Researcher: How does a binder grip a surface with so few large side chains? This site on a DUF4440 domain-containing protein from Actinomycetota is rich in alanine and glycine, with a phenylalanine and scattered charges. The binder is a nanobody, numbered sequentially rather than by an antibody scheme.

Target sequence: MDTEATRQLVQRFLEARAANDAGAMTALLSEDASWYPPPSMGIGPFEGRDAAVAALAGGAIGKVLDVDTIERTLHKIIADGDTAVALQRVTGKIRKGGDYRNEYAWVYTCQDGKITRLDEYADSLYAARAFGLVTS

Starting nanobody: QVQLAESGGGLVQPGGSLRLSCSASGGIDDIFYQGWYRQAPGKQRELVASIMFGKKDYTNYADSVKGRFTISRDNVEKRVYLEMNNLKPEDTAVYYCNAVDLRRQYWGQGTQVTVSS

The two are predicted to dock like this:
Amino acid sequence: MDTEATRQLVQRFLEARAANDAGAMTALLSEDASWYPPPSMGIGPFEGRDAAVAALAGGAIGKVLDVDTIERTLHKIIADGDTAVALQRVTGKIRKGGDYRNEYAWVYTCQDGKITRLDEYADSLYAARAFGLVTS
Amino acid sequence: QVQLAESGGGLVQPGGSLRLSCSASGGIDDIFYQGWYRQAPGKQRELVASIMFGKKDYTNYADSVKGRFTISRDNVEKRVYLEMNNLKPEDTAVYYCNAVDLRRQYWGQGTQVTVSS
């Protein structure tokens, strides 16, 4: 895909995520699309479009954050060829108490007008501690 | 650890009905997605129907089964059902239950559905 097509596709996907629109997200992903959270967190991967959309639409994050409080601030999108990186801040309330704030890089791989892979990077130590995932 | 078991498969004539059941056991507290997939000989496994748990449940169906198949769940019994009506020979496949939690995906061993005269 050319760079501008990749940028526009990812922008549409970010809009679908912001709206928590599972149907719109499904339409933008290839059937085999997969989401890879930071490996050390022990979350995912979520392989296949429907599992990935379910996880992205709040199914995964809703186990640890109150989804009605989640705010995402897009800093920029960097696109080159079939790849785009979205840099964003996420804030929200932790279900067990406290505030969550983290910085994310999401790497989108695209092919044939669809997103085929989402790789997530963040301060994973902070996230794992905030979510109660690393004590054992 | 989540363990899945399918039941309800079998041999049925065209136009007939079957109900598949998927039971889940083990540490099942955080499952947020369950689905039914099928695989016919020489073909890739494909989604048949799915249900995503959230503030609202979201169901999805393959175009080939819309209007004929219905996915549902029973949170008390920890079961997911696939009601299959007006079955056709092209529905013949091994049907697999799938579940997803925060850590991984789980698959059952499959149940055979055969639609033949």

Modeller: The structures and binding changes here are all computed, and none is confirmed by measurement. At the start, binder Phe32 in CDR1 lies against target Phe46, Ala54, Ala55, Gly59 and Ala60. Binder Tyr33 and Met52 also meet target Ala54, while framework Asn60 hydrogen-bonds to target Asp50. In CDR3, Val100 touches target Phe46, and Leu102 and Gln105 bond to the target backbone at Gly44 and Glu47, respectively.

Researcher: What happens to affinity in the first step, with proline in place of both binder Tyr58 and Val100?

Modeller: Predicted affinity falls. Tyr58 in CDR2 grazes target Ala22 and Gly23, and Val100 meets target Phe46, but the variant has no reliable placement. Proline may distort the backbone at either position.

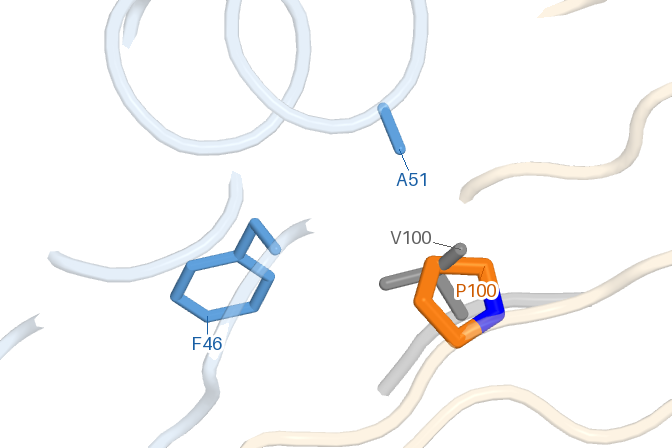
Proline (orange) in place of binder Val100 (gray), overlaid on the earlier pose, with target Phe46 and Ala51 (blue). Dashes in these pictures mark polar contacts in a single prediction; a bond that most other predictions lack is treated as absent in the text.

Researcher: Does tyrosine in place of binder Phe32 outperform the running best?

Modeller: No, it is predicted to underperform, so the starting design stays. The variant's binding position is uncertain. Tyrosine adds a hydroxyl, which may be hard to accommodate against the largely nonpolar patch that phenylalanine covers.

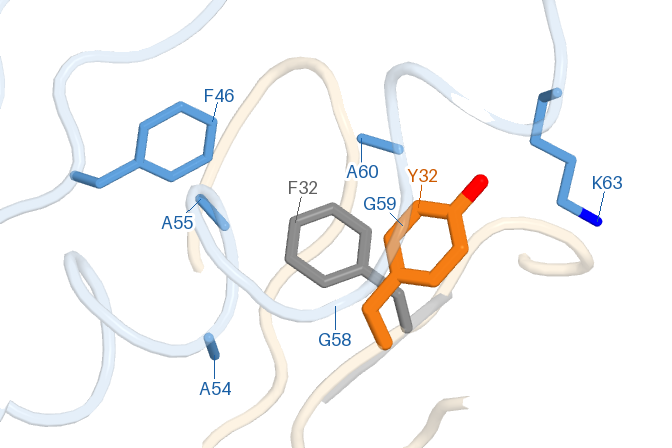
Tyrosine in place of binder Phe32, with target Phe46, Ala54, Ala55, Gly59 and Ala60.

Researcher: Is glutamate in place of binder Leu102 an upgrade or a downgrade?

Modeller: A large predicted upgrade, and the new running best. Glutamate keeps leucine's packing against target Ala60 and Lys63 but gives up its backbone bond to Gly44. Binder Asp30 gains a salt bridge to that lysine, binder Val100 reaches target Ala51, and binder Phe32 trades target Gly59 and Ala60 for Gly58. An acid plausibly suits the lysine's surroundings, though the wider rearrangement may also matter.

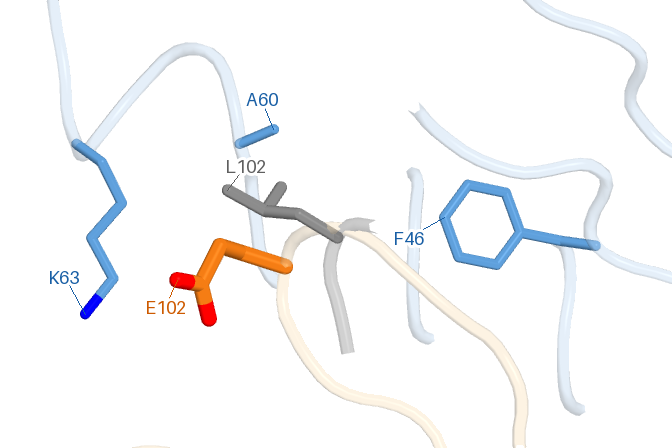
Glutamate in place of binder Leu102, with target Phe46, Ala60 and Lys63.

Researcher: Is the effect of tyrosine in place of binder Asp30, with histidine in place of Arg103, positive, negative or null?

Modeller: Negative for predicted affinity. Tyrosine loses the salt bridge to target Lys63 and finds no lasting contact. Position 103 in CDR3 bonds to target Gly44 through its backbone either way. Neither substitution can be blamed alone.

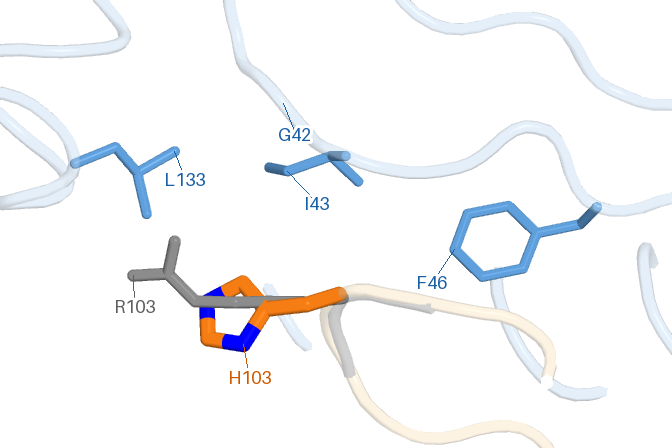
Histidine in place of binder Arg103, with target Gly42, Ile43, Phe46 and Leu133.

Researcher: Good or bad for binding: tryptophan in place of binder Tyr58 and alanine in place of Arg103?

Modeller: Bad, by prediction. Tyrosine brushes target Gly23, and tryptophan extends that light contact to Ala22 and Thr26. Alanine preserves the backbone bond to target Gly44. These contacts do not explain the decline.

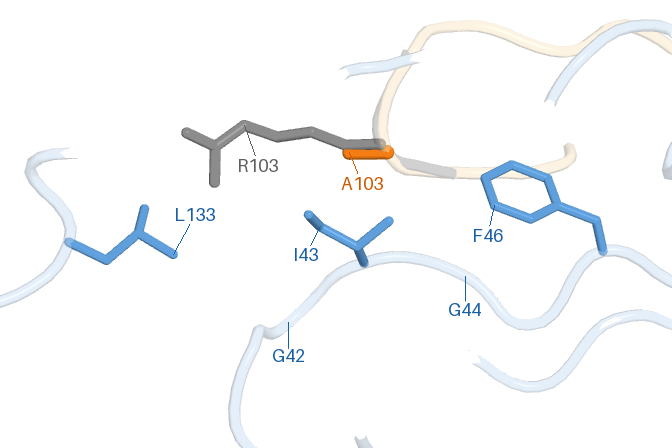
Alanine in place of binder Arg103, with target Gly42, Gly44, Phe46 and Leu133.

Researcher: Characterise the outcome of isoleucine in place of binder Met52.

Modeller: Improved binding is predicted, and the substitution is carried forward. This CDR2 residue exchanges target Ala22 for Val53 while keeping Ala54, and binder Tyr58 gains a hydrogen bond to target Thr26. A branched, less flexible side chain may fit this helical surface more snugly.

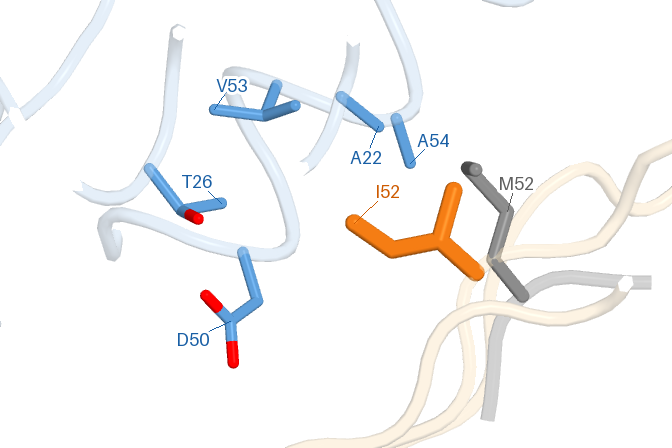
Isoleucine in place of binder Met52, with target Ala22, Thr26, Val53 and Ala54.

Researcher: What happens to affinity with phenylalanine in place of binder Arg104?

Modeller: Computed affinity rises, giving a new running best. Arginine in this CDR3 position only skims target Phe46, and phenylalanine skims both Phe46 and Gly42. Binder Arg103 gains a hydrogen bond to the backbone of target Gly42, so the benefit may be indirect. Binder Asp30 loses its salt bridge, which suggests that bridge is dispensable.

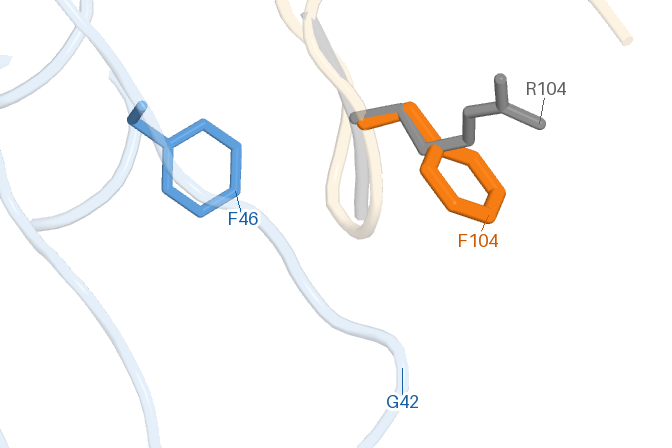
Phenylalanine in place of binder Arg104, with target Gly42 and Phe46.

Researcher: Does tryptophan in place of binder Val100, with arginine in place of Gln105, outperform the running best?

Modeller: No, it is predicted to underperform by a wide margin, with no dependable bound arrangement. Valine nestles among target Phe46, Ala51 and Ala55, while glutamine bonds to the backbone of target Glu47. Either larger replacement could crowd this region.

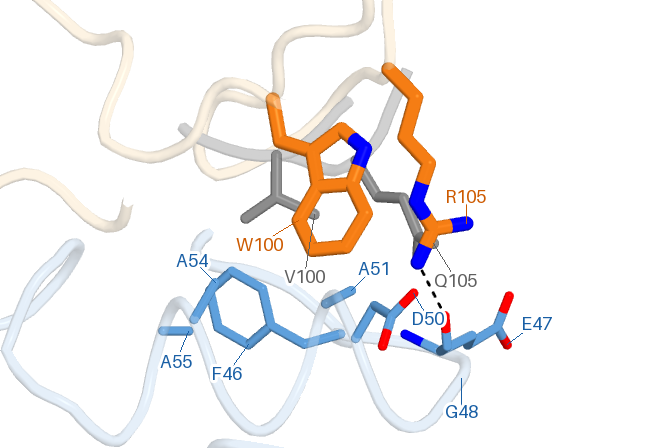
Tryptophan and arginine in place of binder Val100 and Gln105, with target Phe46, Glu47, Ala51 and Ala55.

Researcher: Is asparagine in place of binder Tyr33, with phenylalanine in place of Tyr58, an upgrade or a downgrade?

Modeller: A predicted upgrade, and both join the running best. Position 33 withdraws from target Asp50 and Ala51 but keeps Ala54. Position 58 still covers target Ala22, Gly23 and Thr26, without the hydrogen bond to Thr26. Binder Leu47 now reaches target Asp50, and binder Val100 reaches target Ala54. Trimming these side chains may let the surfaces settle together, but their contributions cannot be separated.

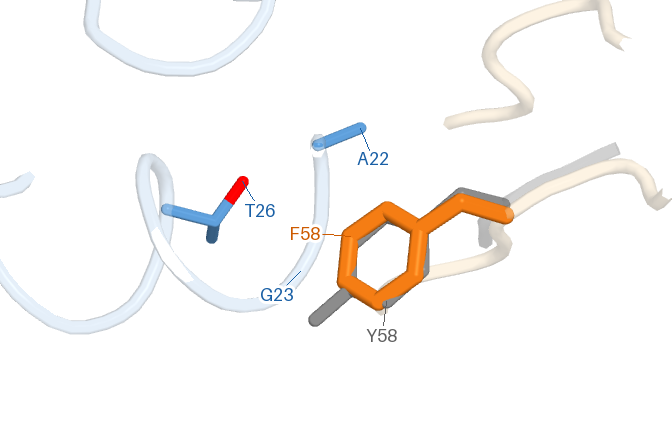
Phenylalanine in place of binder Tyr58, with target Ala22, Gly23 and Thr26.

Researcher: What is the effect of tyrosine in place of binder Phe32, together with isoleucine in place of Phe104?

Modeller: Strongly negative in the prediction, and the variant cannot be placed with confidence. In the running best, Phe32 rests on target Ala54 and Gly58, while Phe104 makes only glancing contact. Tyrosine is unfavorable alone in an earlier step, but isoleucine may add to the cost.

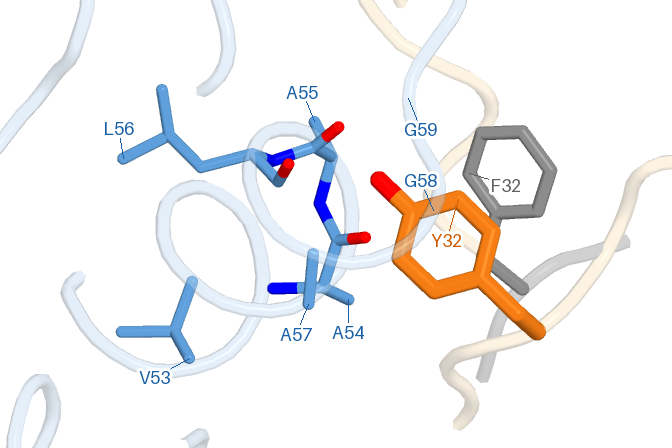
Tyrosine in place of binder Phe32, overlaid on the earlier pose, with target Val53 through Gly59.

Researcher: Good or bad for binding: glutamine in place of binder Phe58?

Modeller: Very bad, as modelled. Glutamine still touches target Ala22, but replaces the ring's packing on Gly23 and Thr26 with hydrogen bonds. Binder Val100 and Gln105 also lose some packing. Polar groups must shed water to form such bonds, so these probably fail to repay the lost nonpolar contact.

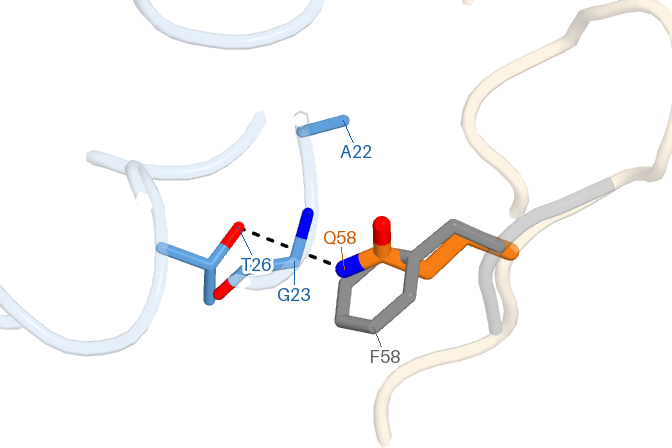
Glutamine in place of binder Phe58, with target Ala22, Gly23 and Thr26.

Researcher: Characterise the outcome of tyrosine in place of binder Phe58 and alanine in place of Val100.

Modeller: Predicted binding is greatly impaired, and no clear docking emerges. Tyrosine is tolerated at 58 in earlier designs, so suspicion falls on alanine, which may be too short to span target Phe46, Ala51, Ala54 and Ala55 as valine does. This step does not isolate it, however.

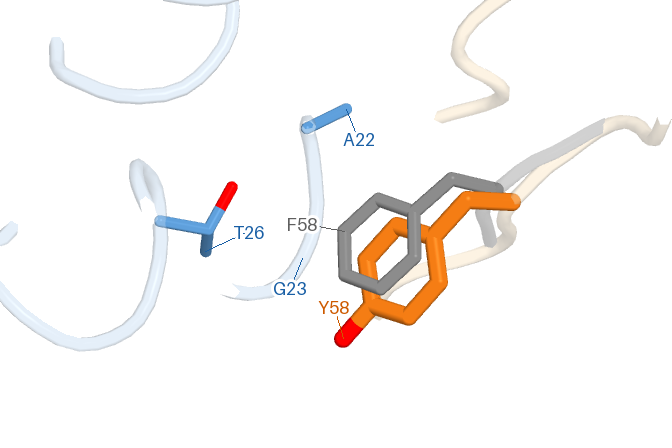
Tyrosine in place of binder Phe58, overlaid on the earlier pose, with target Ala22, Gly23 and Thr26.

Researcher: What happens to affinity with lysine in place of binder Asn33?

Modeller: Expected affinity falls sharply. Asparagine sits against target Ala54, whereas the lysine variant has no trustworthy placement. Nearby target Asp50 offers an opposite charge, but a long, charged side chain may be too costly to fit here.

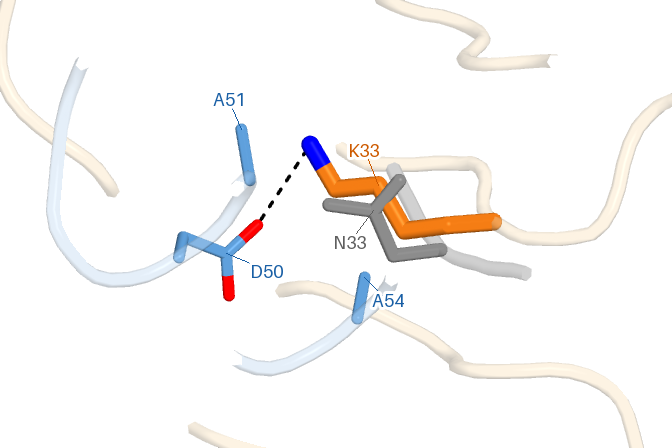
Lysine in place of binder Asn33, with target Asp50, Ala51 and Ala54.

Researcher: Does methionine in place of binder Phe32, with aspartate in place of Asn33, outperform the running best?

Modeller: No, its predicted binding is far weaker. Methionine keeps target Gly58 but loses Ala54. Aspartate still touches target Ala54, yet brings a negative charge close to target Asp50, and binder Asn60 loses its hydrogen bond to that residue. Repulsion and poorer packing may both contribute.

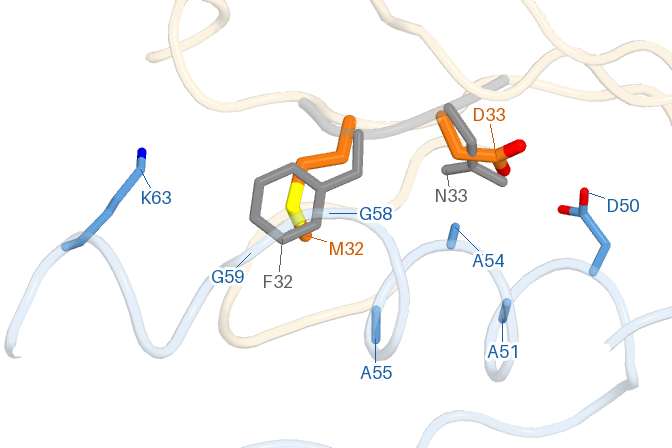
Methionine and aspartate in place of binder Phe32 and Asn33, with target Asp50, Ala54 and Gly58.

Researcher: Is methionine in place of binder Phe32, on its own, an upgrade or a downgrade?

Modeller: A predicted downgrade, though milder than the pair, implying that aspartate adds its own penalty. Methionine retains target Ala54 and Gly58 and adds Gly59, but binder Val100 loses target Ala54 and Ala55. The rigid ring may help organise the packing around it.

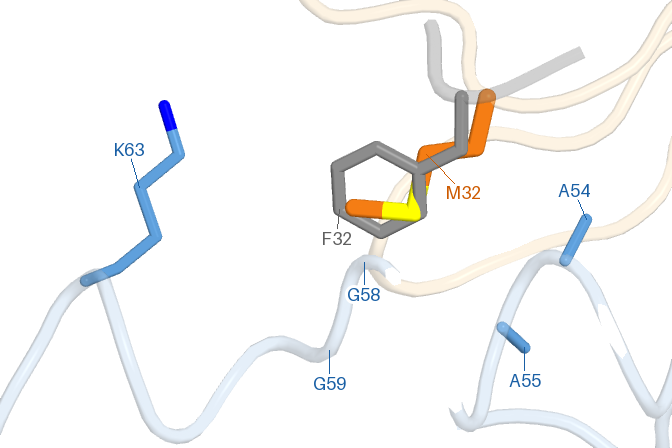
Methionine in place of binder Phe32, with target Ala54, Ala55, Gly58 and Gly59.

Researcher: Is the effect of glutamate in place of binder Phe58, with asparagine in place of Arg103, positive, negative or null?

Modeller: Strongly negative for computed affinity. Where the ring covers target Ala22, Gly23 and Thr26, glutamate only grazes Gly23. Asparagine keeps the backbone bond to target Gly44 but loses arginine's contact with Leu133. This fits a preference for a ring at 58, although both substitutions remove packing.

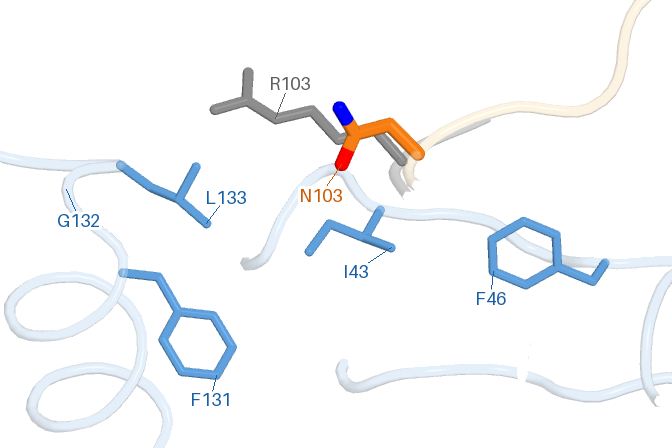
Asparagine in place of binder Arg103, with target Ile43, Phe46 and Leu133.

Researcher: Good or bad for binding: valine in place of binder Gln105?

Modeller: Very bad, by prediction, with the bound geometry left unresolved. Glutamine lies against target Phe46 and hydrogen-bonds to the backbone of Glu47. Valine's side chain is shorter and cannot form that bond, which may explain the loss.

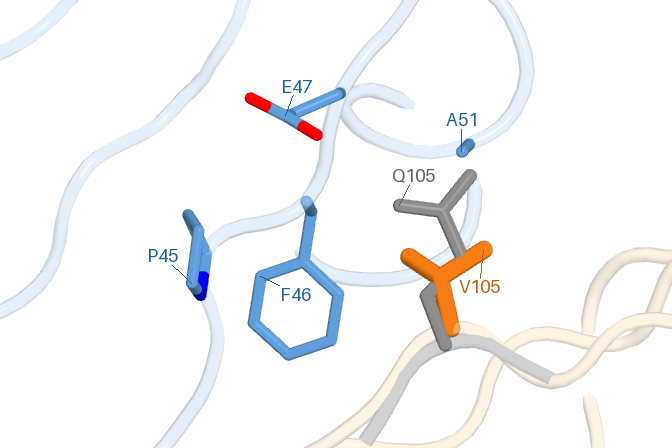
Valine in place of binder Gln105, overlaid on the earlier pose, with target Pro45, Phe46, Glu47 and Ala51.

Researcher: Which design is best overall?

Modeller: The one with asparagine in place of Tyr33, isoleucine in place of Met52, phenylalanine in place of Tyr58, glutamate in place of Leu102 and phenylalanine in place of Arg104. It is predicted to bind far better than the start, and its interface is modelled with confidence.

Final nanobody: QVQLAESGGGLVQPGGSLRLSCSASGGIDDIFNQGWYRQAPGKQRELVASIIFGKKDFTNYADSVKGRFTISRDNVEKRVYLEMNNLKPEDTAVYYCNAVDERFQYWGQGTQVTVSS

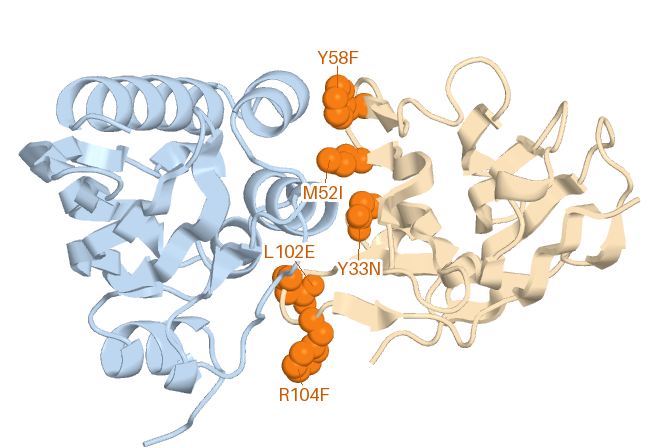
The final complex, with the target pale blue, the binder pale orange and side chains that differ from the start as orange spheres.

Researcher: What does this target want from a binder?

Modeller: The predictions favor closely fitted nonpolar side chains over the target's small helical residues: binder Phe32 on target Ala54 and Gly58, binder Ile52 on target Val53 and Ala54, binder Phe58 on target Ala22, Gly23 and Thr26, and binder Val100 between target Phe46 and the neighbouring alanines.

Around that core, they favor polar anchors. Binder Ser50 and Asn60 hydrogen-bond to target Asp50, while binder Arg103 and Gln105 engage the target backbone at Gly44 and Glu47. They also favor glutamate at binder position 102 beside target Lys63, phenylalanine at 104 despite its light contact, and a neutral residue such as asparagine at 33.

In the binder, they disfavor either charge at 33, tyrosine or methionine at 32, a flexible polar side chain at 58 and valine at 105. Every variant that replaces Val100 or Arg103 also fares worse, though always alongside another substitution. An added hydrogen bond or salt bridge is no assurance of better predicted binding here, especially when packing is lost with it.